# Designing an antibody against beta-L-arabinobiosidase

The target is beta-L-arabinobiosidase (hypBA2) from Bifidobacterium longum subsp. longum.

Target sequence: TNVDSASKSTTNVAKDADVTGTTYAEKDTNYPAKNAVDGKTVMESFWGTKGSENKTDTLNIKFKDGKQKIDDIRLYFYQSSSSQTISGYAEPANYKLEYQKDDGTWAPIADQVRTPNYAGANYNRIQFTPVETTTIRVTFTPQAGMAVGVKEIEAYNT

Starting antibody Fv, numbered sequentially along each chain: VH: QVQLVQSGAEVKKPGASVKVSCKAFGYTFTGHALHWVRQAPGQGLEWVGWINPNSGDTNYAQKFQGRVTMTRDTSISTAYMELSRLRSDDTAVYYCARVRWGYDAFDIWGQGTMVTVSS VL: DIQMTQSPSSVSASVGDRVTIACRASQSISSYLNWYQQRPGKAPQLLIYAASSLQSGVPSRFSGSGSGTDFTLTINSLQPEDFATYYCQQSYYTPWTFGGGTKLEIK

Predicted structure:
């Protein structure tokens, strides 16, 4: 490849991204899509799909600084428990990661190493062969009868 | 057609246990949360708890914690609720109910299982 | 736990009447309020979800409104098949809780 080490960064390029195009963004005004990119992983700041009639929902992340090289995505899910006041949220049954190519079409992010290799209850790290893109999207399939809450999505060039 | 079919009526003595089954037809069993709700004769509806049929995770109303166990067998699309140390005030119709896709509401209910606890 | 208070507990009405049933939550539940109809000897059936959304197959004479703590079910032009007990239910916080019911009787 011709991507060099000078483009490596500890900067989360997804922070404050444009989330326009998210399939269920604002129906419940308490948990809007912008909460997934606000840099906070606390329990009350998440994008929530509770109330969505969609079988899957897609979080769309357009980087504010344009095209970025990334190789590392981190996903933080919100989940309800017997001690929580907000019901109906669990980590998804699965998620699919895609990036937008220069011609505007979408491709899967290939060669993923997921830690854990299922949708983990809170923290998930996904490492992959670097891609250069302006936009990523993540499509979530919820668990039966549950909604998906995303506390944060981060993207890095490590 | 989409339906939930429950096991038949039960008569039990105080101190016994009861296990009610709920078999799903016509939809993907693991795609919808399943809840249990009871109704004492002439009374309103009371939430007992729920199970995630995909993961097996459960959540019980505090009143039933320690006495209720909810399980499922995904190979036969069947959920179970077991209530132990029965008392006369557990006499009720027990319903299983499916959570609607896209919103937390019960769109399909089983026909109910009468559990009578008498000495 | 969230207490759901229904009023009235019973109502007598005639075919063709307009009937209104109220439901109040002890704290805000946003619009996570559902309404069920239960005919004698039958399981409950979903009428309205998300405070105002009509479940598929439910006649348009049923409507729901409200958000926060105060909710209303309205039946416009009561029909003979509508004589039943009606329950509200919140699904915002576990345990999910029901109102005490409103029995609608023929006058």

All structures and binding outcomes here are computer predictions, not measurements.

## 1. Heavy A33Y/N59Y

The starting antibody, our first parent, has no reliable placement on the target. Do tyrosines in CDR-H1 and CDR-H2, heavy A33Y/N59Y, give it one?

The variant fares just as poorly in silico, so the parent stays. There are no trustworthy contacts to interpret.

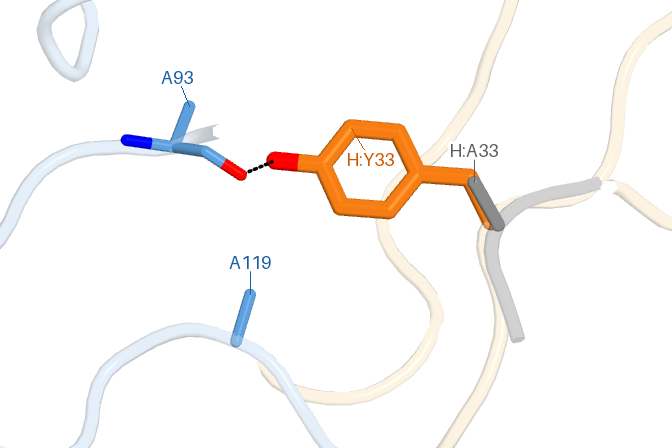
Heavy A33Y near target A93 and A119, with the parent overlaid on the variant's pose, the old side chain gray, the new one orange and target residues blue. Here and below, any dashes link polar atoms that lie close in one sampled model; the text goes by what most predictions agree on, which may be fewer bonds.

## 2. Light S53R

Light S53, in CDR-L2, has no defined partner. What does the long, positive side chain of S53R do?

Predicted binding remains equally poor and the placement uncertain. The swap is dropped.

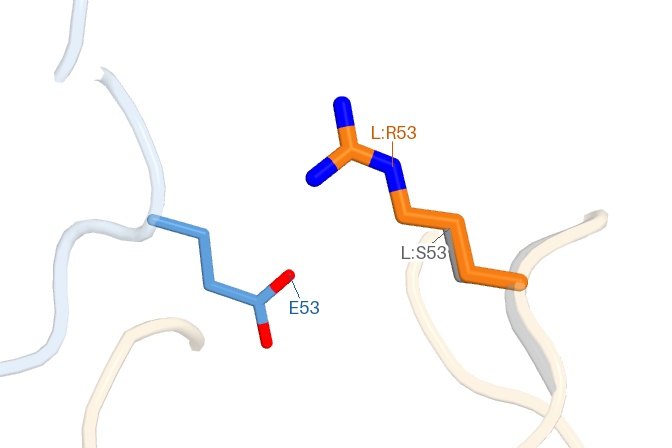
Light S53R near target E53, with the parent overlaid on the variant's pose.

## 3. Heavy A33Y/S55Y

What if heavy A33Y/S55Y puts the second tyrosine elsewhere in CDR-H2, again replacing residues with no known contacts?

The modelled interaction is no better. The antibody still finds no definite site, and the parent stays.

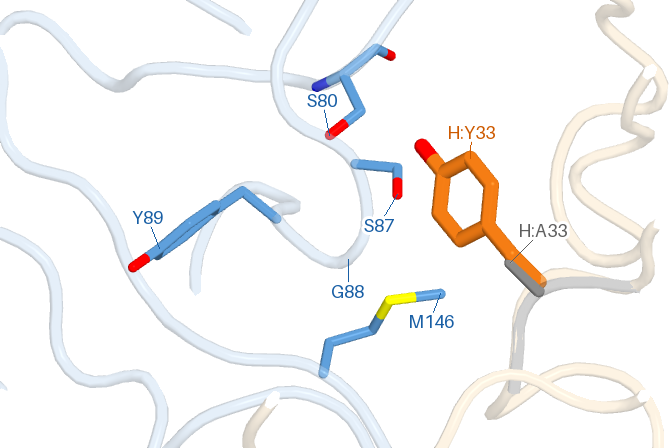
Heavy A33Y near target S80, S87, Y89 and M146, with the parent overlaid.

## 4. Light Y92W/T94Y

Light Y92 and T94, in CDR-L3, also lack defined partners. What comes of enlarging both with Y92W/T94Y?

This variant is predicted to bind far better and becomes the parent. Light W92 lies against K96, E98 and T139 on the target's strands, while light Y94 grazes target N94 and T141. Tryptophan's broad ring plausibly covers the carbon-rich parts of those polar side chains, though the two swaps share the credit.

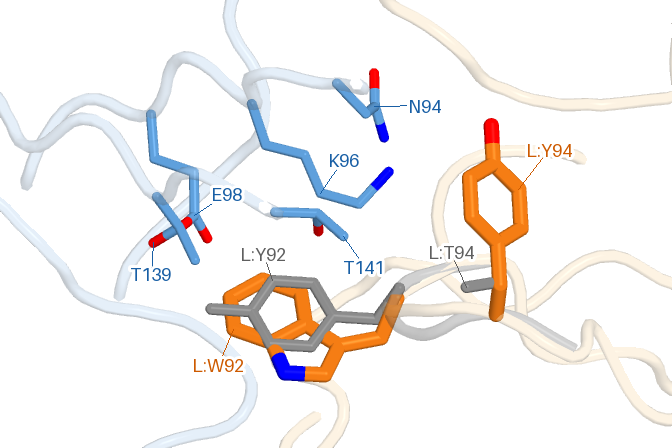
Light Y92W/T94Y with target N94, K96, E98, T139 and T141, with the parent overlaid.

## 5. Heavy A33F, light W92Y/Y94T

Heavy A33 now hydrogen-bonds through its backbone to target Y118. Can heavy A33F compensate when light W92Y/Y94T undoes the swaps beside target K96 and T141?

The modelled interaction gets much weaker, and the parent is kept. No dependable pose remains, perhaps because the smaller light-chain residues cover less of the strands, though the phenylalanine may also interfere.

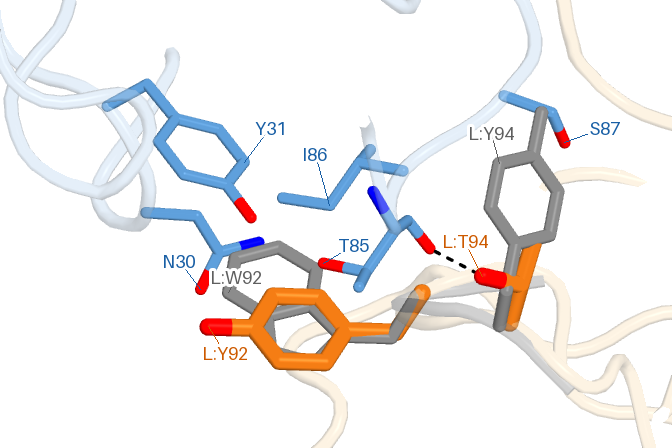
Light W92Y/Y94T near target N30, Y31 and I86, with the parent overlaid.

## 6. Heavy A33W, light W92Y/Y94T

What about a larger ring near target Y118, heavy A33W, with the same light W92Y/Y94T reversal at the strands?

It underperforms badly in silico and is discarded. The placement is again uncertain, suggesting that aromatic bulk at heavy 33 cannot stand in for the light-chain pair.

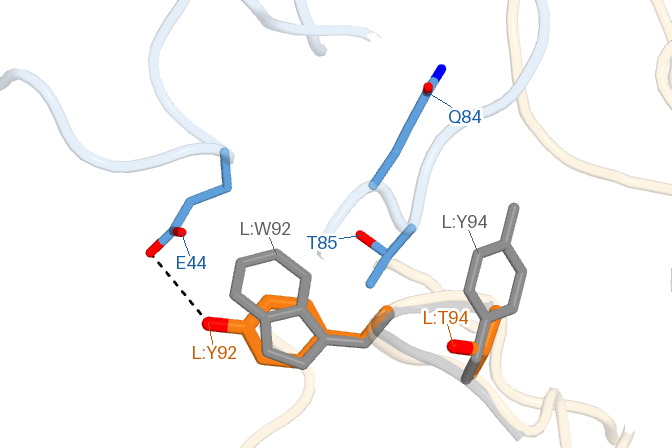
Light W92Y/Y94T near target E44, Q84 and T85, with the parent overlaid.

## 7. Heavy A33D, light W92Y/Y94T

Does the answer change if light W92Y/Y94T comes with heavy A33D, a small acid in place of the alanine bonded to target Y118?

Predicted binding roughly matches that of the parent, which stays. Light Y92 brushes target K96 and T139, while light T94 and heavy D33 make no lasting contact. Heavy T30 replaces heavy G31 in bonding to target N117, and heavy N52 and W101 lose their packing against target Y118.

The site can therefore be held without light W92, although the contacts do not explain how aspartate allows this.

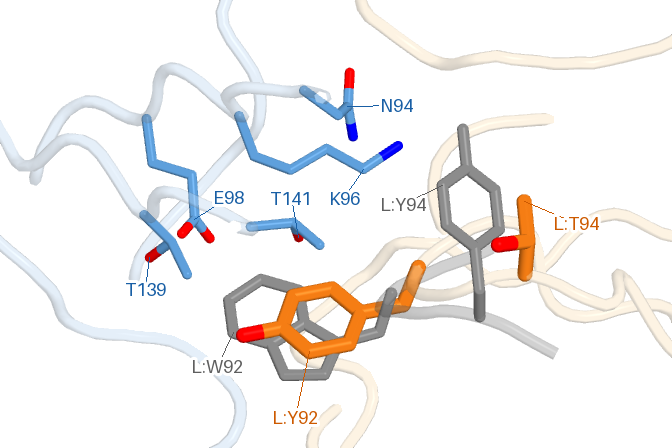
Light W92Y/Y94T with target N94, K96, E98, T139 and T141.

## 8. Heavy G31S/W50L/W101M

Heavy G31 bonds through its backbone to target N117, and heavy W50 skims target A93. Heavy W101, in CDR-H3, rests against target R114, N117 and Y118 and bonds to the N117 backbone. How does G31S/W50L/W101M fare?

The modelled interaction hardly changes, so the parent remains. Heavy S31 keeps the backbone bond, L50 loses contact, and M101 touches only target N117. Heavy Y103 loses its bonds to target D111. New hydrogen bonds, from heavy N52 to target Y118 and heavy G102 to target Q112, may offset these losses.

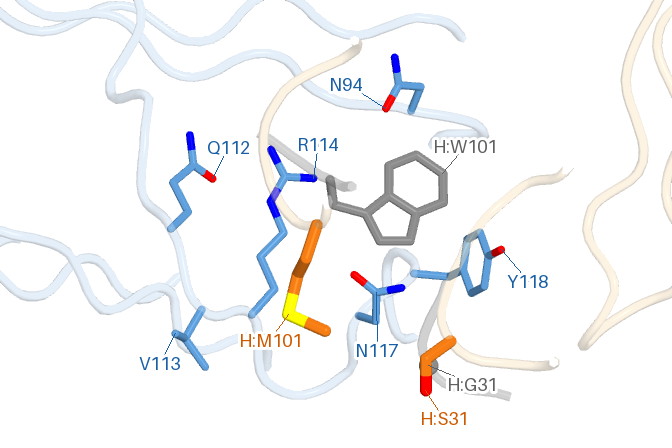
Heavy G31S/W101M with target Q112, R114, N117 and Y118.

## 9. Heavy N59Y, light Q27E/S53R

Heavy N59 and light Q27 and S53 make no consistent target contact. What happens when heavy N59Y and light Q27E/S53R add a ring and two charges?

The variant outperforms the parent in silico and replaces it. Heavy Y59 sits against target A93, light E27 in CDR-L1 forms a salt bridge with target K55, and light R53 just reaches target A110. Pairing an acid with that lysine is a plausible benefit, but no swap is isolated here.

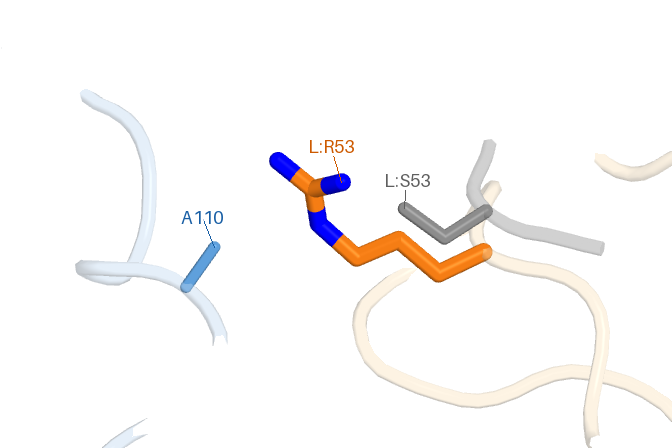
Light S53R with target A110.

## 10. Light W92D/Y93K/Y94I

Light W92 covers target K96 and T139, light Y93 meets target K55, T56 and T141, and light Y94 meets target N94 and T141. Can W92D/Y93K/Y94I do their job with charges and a branched side chain?

Predicted binding is far worse, and the parent stands. The antibody loses its defined pose. This patch seems to favor broad rings, and light K93 might also repel target K55.

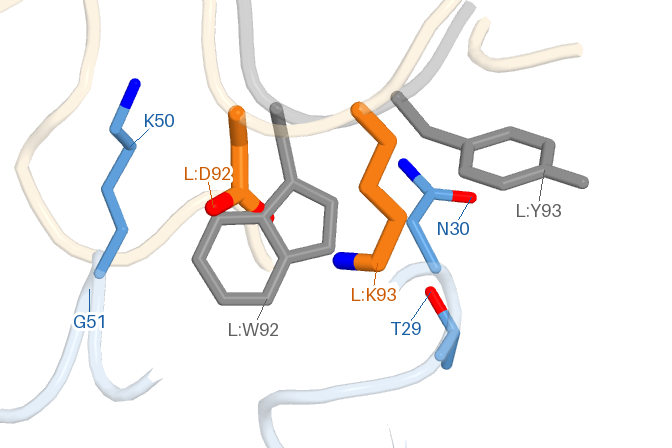
Light W92D/Y93K near target T29, N30, K50 and G51, with the parent overlaid.

## 11. Heavy A33G/D57N/Y59N

In this parent, heavy A33 and D57 have no stable partner, while heavy Y59 leans on target A93. What does A33G/D57N/Y59N do?

It comes out about level in silico and is not kept. Heavy N57 hydrogen-bonds to target Q143, while heavy G33 and N59 stay unengaged. Target K55 trades its salt bridge with light E27 for a hydrogen bond with light Y93. Gains and losses appear to cancel.

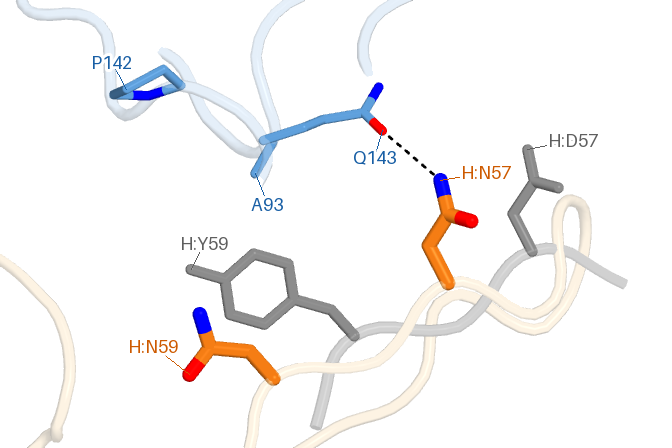
Heavy D57N/Y59N with target A93, P142 and Q143.

## 12. Heavy A33L/D57N/Y59N

Heavy A33L/D57N/Y59N again removes the ring from target A93, but gives the unengaged position 33 a leucine. Does that matter?

The modelled interaction gets stronger, and this variant becomes the parent. Heavy L33 and N59 make no lasting target contact, and heavy N57 only brushes target Y118. Elsewhere, heavy N52 and N54 gain contacts with target N117, and heavy W101 pairs backbones with target Q112, while some contacts with target D111, Y118 and T141 disappear.

Only leucine in place of glycine separates this variant from the previous one. It probably acts indirectly, perhaps by supporting the neighboring loops.

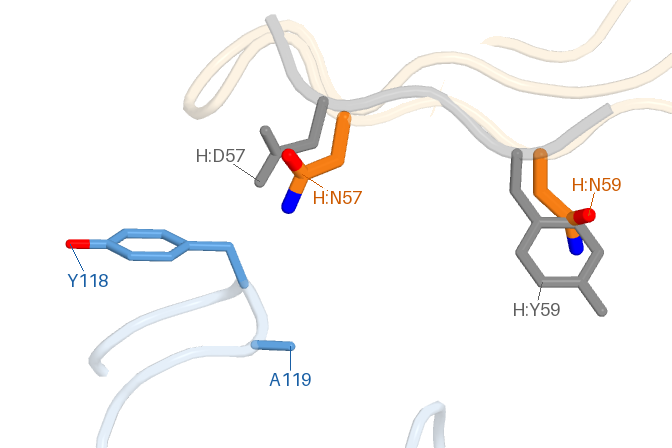
Heavy D57N/Y59N with target Y118 and A119.

## 13. Light W92L

Light W92 still lies over target K96 and T139. Is another hydrophobic residue, through W92L, enough?

This lone swap is predicted to bind much worse and is rejected. No reliable pose survives. Hydrophobicity alone seems insufficient, as leucine lacks the flat face of tryptophan, or of the tyrosine tolerated in variant 7.

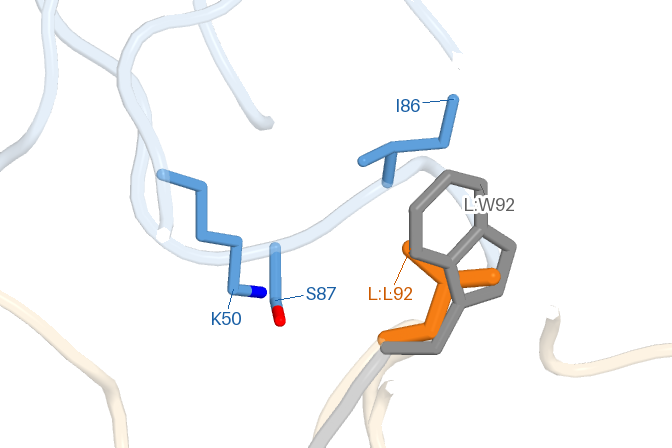
Light W92L near target K50, I86 and S87, with the parent overlaid.

## 14. Heavy Y103H, light W96D

Heavy Y103 rests on target A110 and D111, whereas light W96 has no persistent target contact. What follows from heavy Y103H with light W96D?

The variant underperforms by a wide margin in silico, so the parent stays. Heavy H103 touches target P108 and A110 and bonds to the backbone of target I109. Heavy R100 gains a salt bridge with target D111, but heavy N52 and N54 release target N117, with N54 moving to target Y118. Light W96 may brace the loops where the two chains meet, though either swap could be responsible.

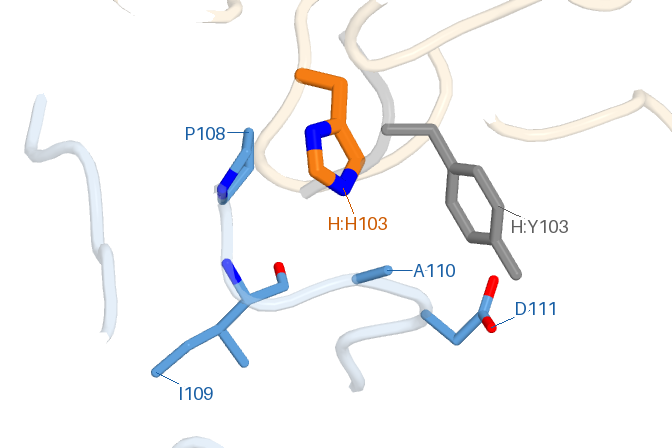
Heavy Y103H with target P108, I109, A110 and D111.

## What the target wants

Variant 12 is the best design and is predicted to bind far better than the start. It carries heavy A33L/D57N and light Q27E/S53R/Y92W/T94Y.

Final sequence: VH: QVQLVQSGAEVKKPGASVKVSCKAFGYTFTGHLLHWVRQAPGQGLEWVGWINPNSGNTNYAQKFQGRVTMTRDTSISTAYMELSRLRSDDTAVYYCARVRWGYDAFDIWGQGTMVTVSS VL: DIQMTQSPSSVSASVGDRVTIACRASESISSYLNWYQQRPGKAPQLLIYAASRLQSGVPSRFSGSGSGTDFTLTINSLQPEDFATYYCQQSWYYPWTFGGGTKLEIK

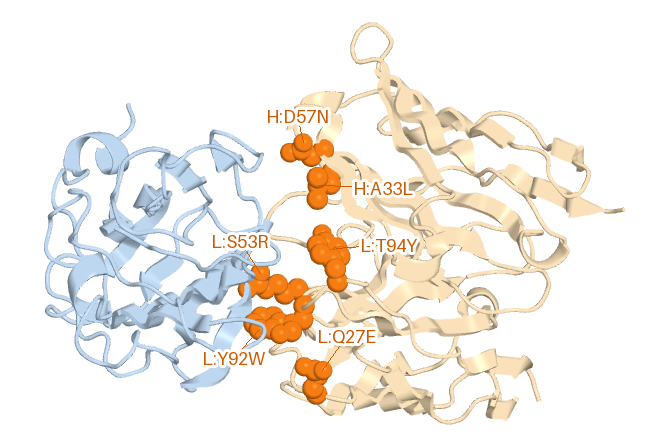
The final complex, with the target pale blue, the binder pale orange and side chains that differ from the start as orange spheres.

The predictions favor an aromatic CDR-L3, most clearly tryptophan at light 92 over target K96 and T139, alongside light Y93 on target K55 and T56. Light Y32 adds a ring against target K96, E98 and P108. Charged residues surround these rings: heavy D104 pairs with target K96, light E27 pairs with target K55, and light R53 hydrogen-bonds to target Y99 and the P108 backbone.

On the heavy chain, the favored design places aromatic W101 against target Q112, R114 and N117, and Y103 against target A110 and D111. Heavy T30, N52 and N54 hydrogen-bond to target N117. Leucine is preferred to glycine at heavy 33, and methionine is tolerated at heavy 101 in one combination.

The predictions argue against leucine at light 92, stripping the rings from light 92 to 94 together, and combining heavy Y103H with light W96D. They also disfavor trading light W92 and Y94 for a bulky aromatic at heavy 33.